Interviewer: What is the target, and where does the binder sit?

Designer: It is a single-stranded-DNA-binding protein from the phage Lauvirus lau218. The binder, a nanobody, lies across several strands, the neighbouring loops and a helix.

Interviewer: The target sequence is: MKNNNKKIEAFLTPTGTAMWASIIEPNKKFNADGVYMIDIQFDLETIDVVKKMLEKQRDDFLEVCLEDGTIKGAKANKVVVADVLRETEDKDGNLTGGVYIKAKQYTKTWDGKPQKVTIVDASGRVLQNFKKLVGNGSQVRAKLYPKPYYMASTNTVGISLRINAVQIIDLIEFSSNGQGSDFEAVEGGFTDNNDNIMANFGNVADEVKEPAMVADANF

The starting nanobody is: QVQLVETGGGLVQAGGSLRLSCAASGNISSIKIMGWFRQAPGKQRELVAAISDDGKTNYADSVKGRFTISRDNTKGSVYLQMNSLKPEDTAVYYCAADLDYGSSEDYKYWGRGTQVTVSS

How should I read the comparisons?

Designer: Every structure, and every verdict on binding, is computed rather than measured. Each design is compared with its parent, the best so far. Changes are always in the nanobody, numbered sequentially rather than by an antibody scheme.

Interviewer: Tell me if L99D/K108M compromises binding.

Designer: It doesn't; it strengthens predicted binding and becomes the parent. In CDR3, M108 keeps lysine's contact with target F61 and backbone hydrogen bond to Y150, and adds packing against K147. Removing a positive charge near that target lysine may help, though D99, without a steady contact, could also contribute.

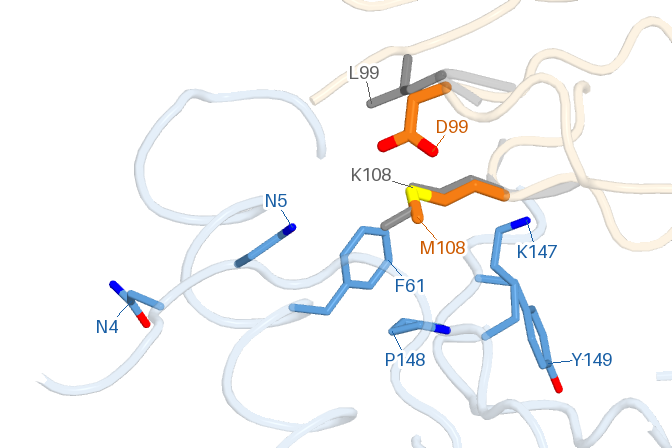
L99D/K108M near target N4, N5, F61 and K147, with old side chains gray, new ones orange and target residues blue. Dashes in these pictures mark polar contacts in a single prediction; the text counts only contacts that most of the models share.

Interviewer: What's the binding outcome of I33V/D100E/E105G?

Designer: A predicted improvement, so all three carry forward. CDR1's V33 still meets target W110, while CDR3's G105 largely lets go of target Y106. Where D100 had no steady partner, the longer E100 reaches target Y145 and forms salt bridges with K147 and R162, plausibly the main gain, though it isn't isolated.

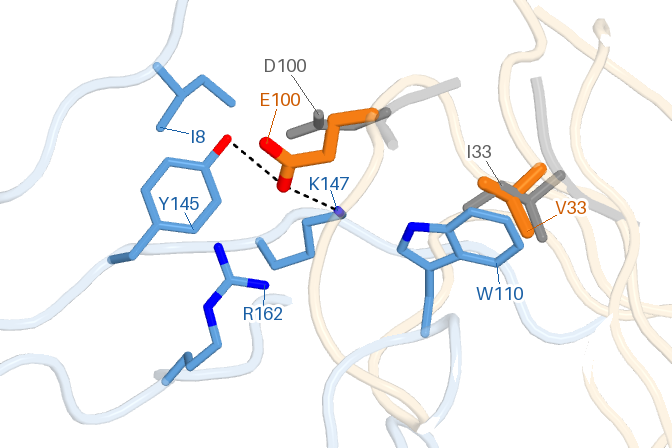
D100E and I33V with target W110, Y145, K147 and R162.

Interviewer: In which direction does K56R push binding?

Designer: Nowhere; the prediction stays about level, and the parent stands. This CDR2 arginine still rests against target W110 but loses the salt bridge to D111, suggesting that bridge is dispensable.

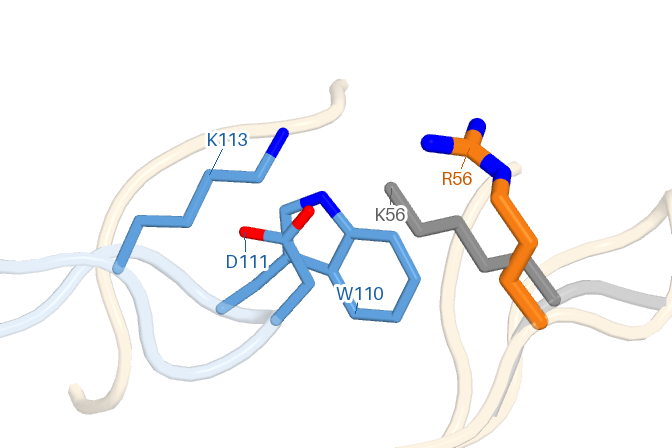
K56R beside target W110, D111 and K113.

Interviewer: Tell me if S103G/M108D compromises binding.

Designer: Yes, predicted binding suffers badly. Glycine gives up serine's hydrogen bonds to target Q105 and Q115. Aspartate gains a salt bridge to target K147 but abandons the hydrophobic contact with F61. Either loss could matter.

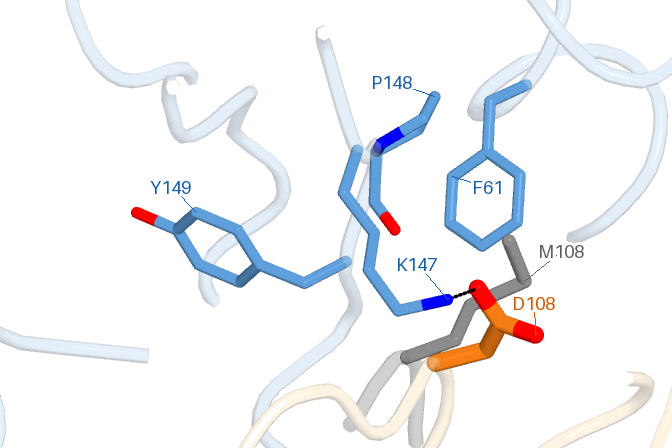
M108D beside target F61 and K147.

Interviewer: What's the outcome of G102N?

Designer: A reduction in modelled binding. Glycine's backbone hydrogen bond to target W110 disappears, and asparagine only grazes the target. This part of CDR3 may need glycine's small size or flexibility.

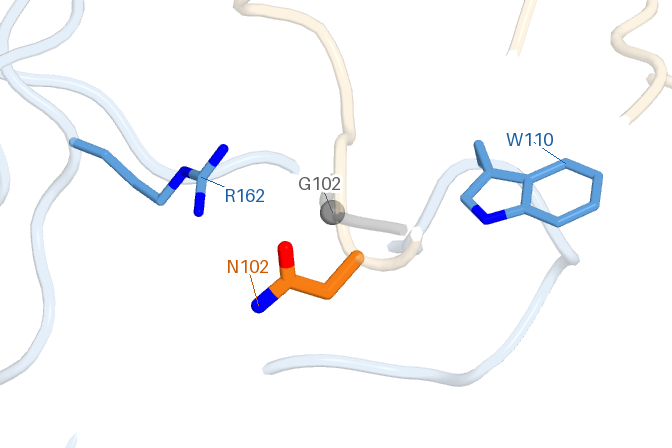
G102N near target W110 and R162.

Interviewer: Which way does Y101W/S103E push binding?

Designer: Sharply downward, by prediction. Either ring at 101 meets target W110. E103 trades target Q105 for a salt bridge with R162, and binder S104 loses its backbone bond to target K108. The new charge pair may not repay a disturbed loop.

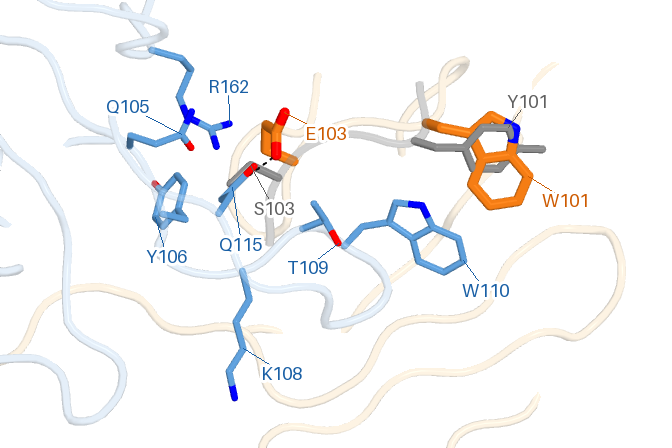
Y101W/S103E among target Q105, K108, W110, Q115 and R162.

Interviewer: Does S52L/D99G compromise binding?

Designer: Yes, severely, in the model. CDR2's L52 still touches target W110, but binder A50 and K56 no longer do. Leucine may crowd that cluster, or glycine may loosen CDR3, although position 99 had little contact to lose.

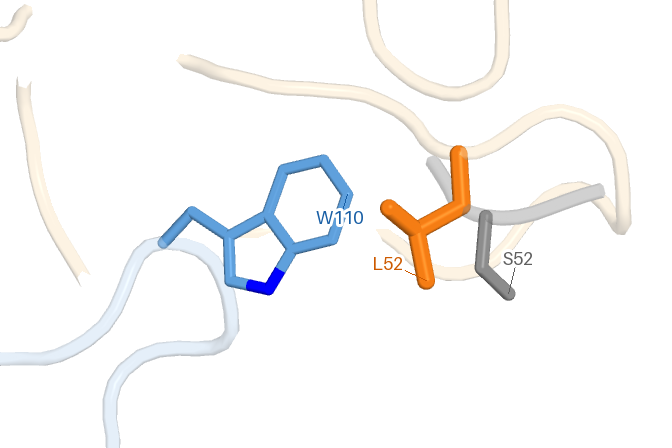
S52L against target W110.

Interviewer: What's the binding outcome of V33A/I51H/D106P?

Designer: A large predicted reduction, with no reliable placement of the nanobody. In the parent, V33 touches target W110, I51 hardly does, and D106 lies against target Y106 and pairs with R162. Proline removes that charge and constrains the backbone, but the blame can't be apportioned.

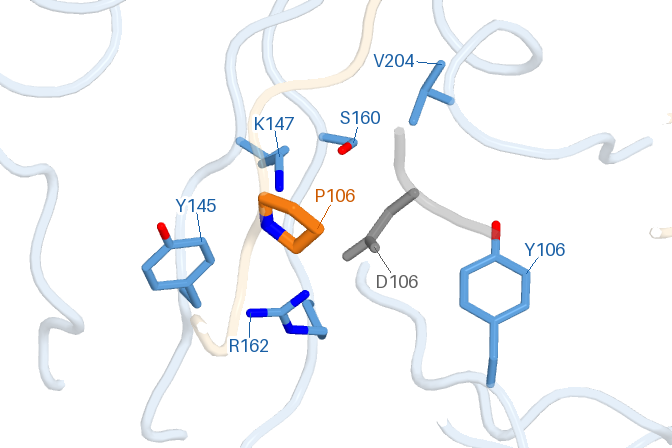
D106P laid onto the parent's pose, near target Y106, K147 and R162.

Interviewer: In which direction does S103A push binding?

Designer: Downward, as computed. Alanine gains a backbone bond to target W110, but binder G102 and S104 lose theirs to the target backbone. Serine's hydrogen bonds to target Q105 and Q115, also gone, probably help position the loop.

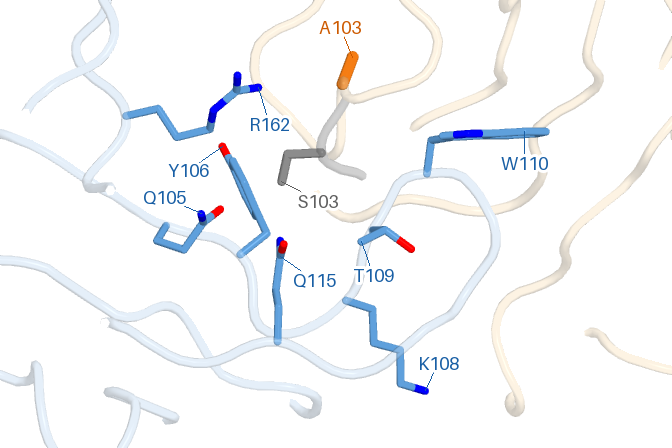
S103A among target Q105, W110 and Q115.

Interviewer: Tell me if D98Q compromises binding.

Designer: Yes, predicted binding falls steeply, and no dependable pose emerges. Neutral glutamine cannot replace this CDR3 aspartate's salt bridge to target K147. As the only change, it suggests that D98 is an anchor.

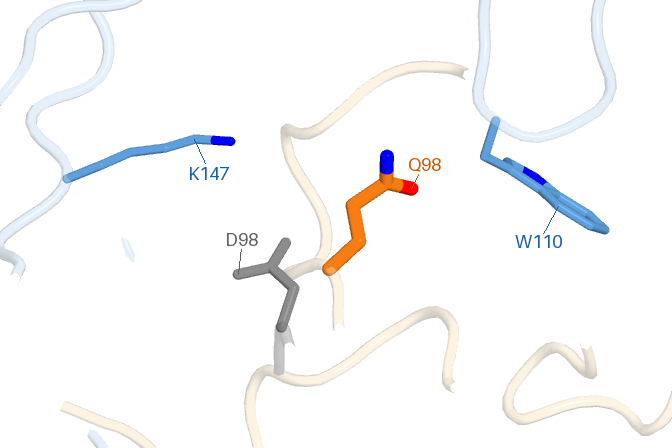
D98Q with target W110 and K147.

Interviewer: What's the outcome of N58L/S103Y?

Designer: A large drop in expected binding. In CDR2, leucine loses asparagine's hydrogen bond to the backbone of target W110. Tyrosine leans on that tryptophan instead of bonding to target Q105 and Q115. Hydrophobic bulk seems a poor substitute for these polar contacts.

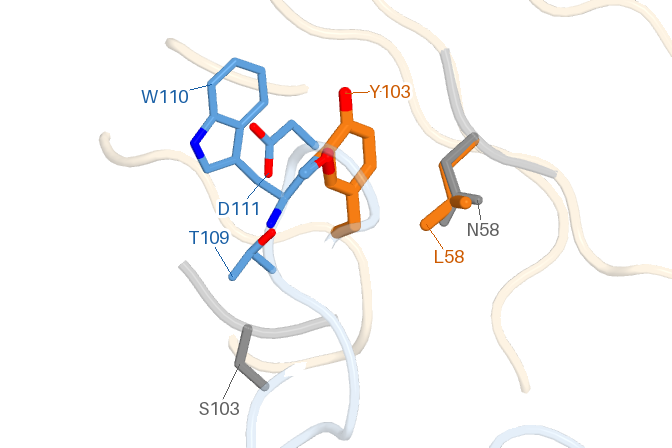
N58L/S103Y near target T109, W110 and D111, with the old binder laid onto the new pose.

Interviewer: Where does G102D/D106R push binding?

Designer: Far downward in the prediction, which leaves the pose uncertain. Arginine puts a positive charge where aspartate paired with target R162, so repulsion is plausible. Replacing G102 was also costly on its own.

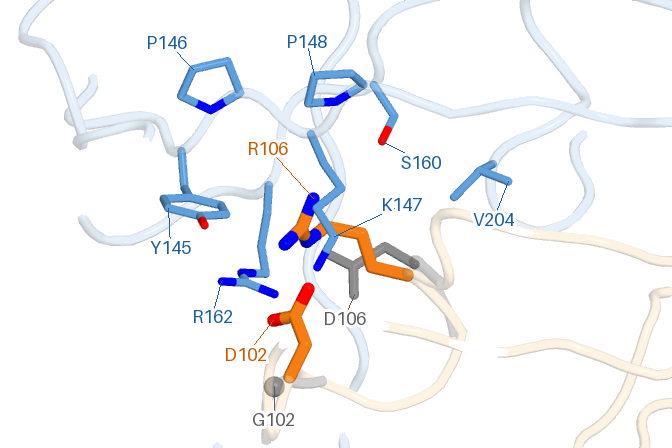
G102D/D106R laid onto the parent's pose, near target Y145, K147 and R162.

Interviewer: Tell me if K56Y/S103W compromises binding.

Designer: Yes, modelled binding is much weaker, and the nanobody shifts. Y56 keeps target W110 but loses D111. W103 loses serine's hydrogen bonds, and the backbone bonds from binder G102 and S104 go too. Tryptophan may be too large here.

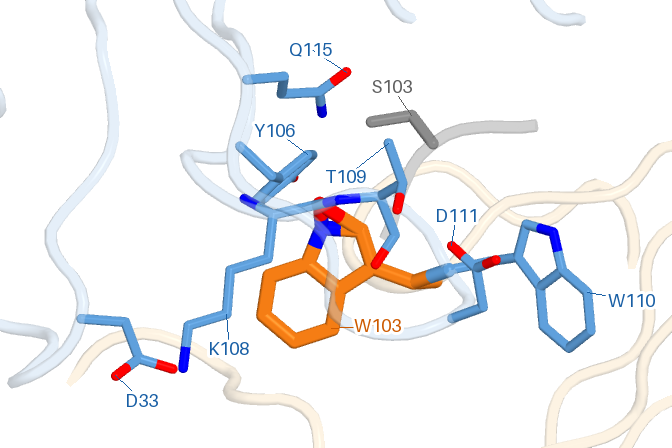
S103W near target Y106, W110 and Q115, with the old binder laid onto the new pose.

Interviewer: What's the binding outcome of S52R/S104T/M108I?

Designer: A large computed reduction. R52 and I108 keep their predecessors' contacts, but T104 swaps hydrogen bonds with target K108 for packing against T109 and W110. Binder K56 also leaves target D111. The lost hydrogen bonds are a suspect, though no change is isolated.

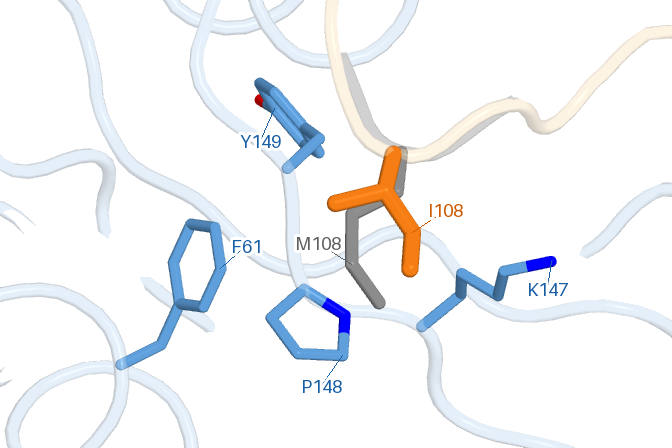
M108I beside target F61 and K147.

Interviewer: In which direction does N58H/G102W push binding?

Designer: Steeply downward, the model says. H58 touches target W110, D111 and G112, while W102 reaches target I8, Y145 and R162. Yet glycine's backbone bond and binder S103's hydrogen bonds vanish, and the added packing apparently can't compensate.

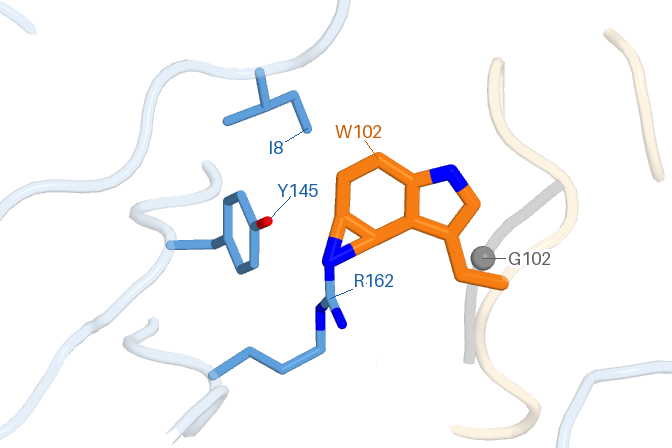
G102W with target I8, Y145 and R162.

Interviewer: Tell me if K56G compromises binding.

Designer: It doesn't; predicted binding strengthens, making this the parent. Glycine gives up target D111 and most contact with W110, while binder S103 gains a hydrogen bond to target R162. The like-charge encounter with target K113 ends, but arginine ended it too without benefit, so the contacts don't fully explain the gain.

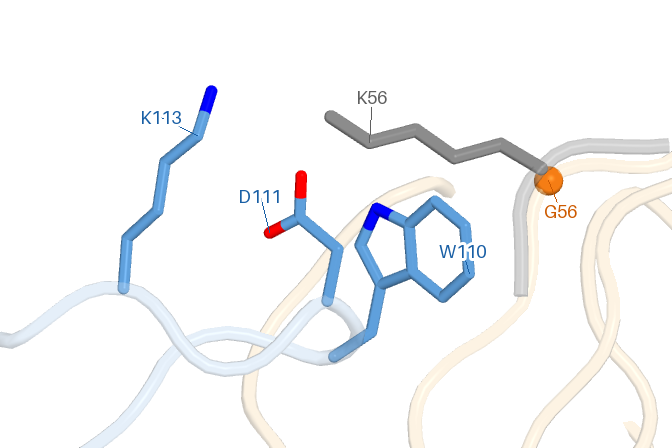
K56G beside target W110, D111 and K113.

Interviewer: What's the outcome of A50W/Y101L/D106L?

Designer: A large reduction in predicted binding, without a trustworthy pose. The parent's A50 and Y101 both touch target W110, and its D106 pairs with target R162. Crowding, a lost aromatic ring and a lost charge could each contribute.

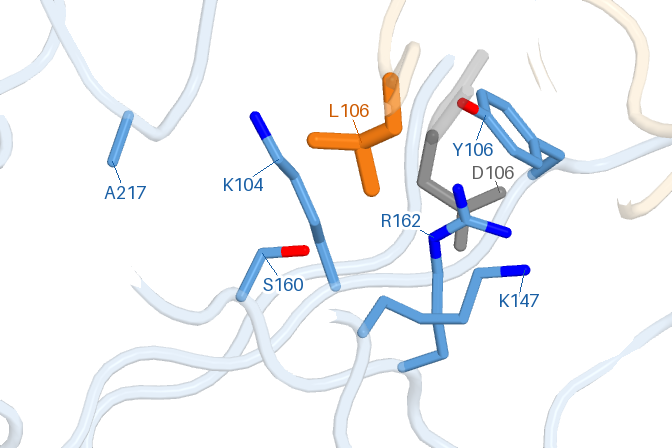
D106L near target Y106, K147 and R162.

Interviewer: Which design comes out best overall?

Designer: The one carrying I33V/K56G/L99D/D100E/E105G/K108M. It is predicted to bind far better than the start, with a confidently modelled interface. Its sequence is: QVQLVETGGGLVQAGGSLRLSCAASGNISSIKVMGWFRQAPGKQRELVAAISDDGGTNYADSVKGRFTISRDNTKGSVYLQMNSLKPEDTAVYYCAADDEYGSSGDYMYWGRGTQVTVSS

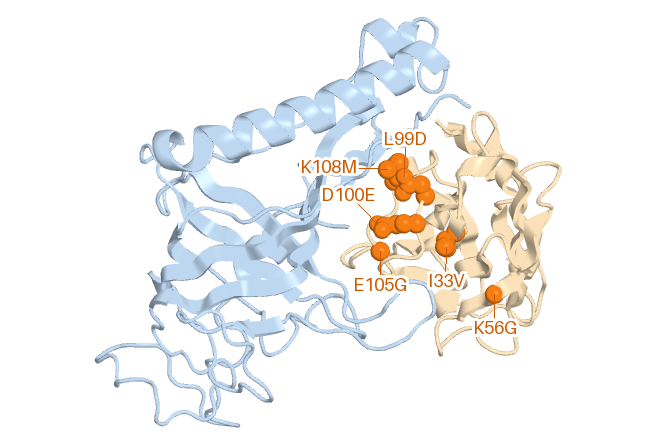
The final complex, with the target pale blue, the binder pale orange and side chains that differ from the start as orange spheres.

Interviewer: So what does this target want from a binder?

Designer: The predictions favor acidic side chains at binder 98, 100 and 106, facing target K147 and R162. They favor glycine at 102 and serines at 103 and 104, a compact stretch that hydrogen-bonds to the target's backbone and glutamines. Target W110 is surrounded by binder V33, A50, S52 and aromatic Y101, with N58 holding its backbone, while position 56 does best without a side chain. Binder M108 supplies hydrophobic contact with target F61, and the nanobody's own framework W110, never varied, makes backbone bonds to target Y150 and A152.

The predictions disfavor neutralizing or reversing the acids at 98 and 106, losing serine's hydroxyl at 103, and trading hydrogen bonds for bulk at 102 to 104. The evidence is clearest at 98, 102 and 103, where single changes each lower predicted binding.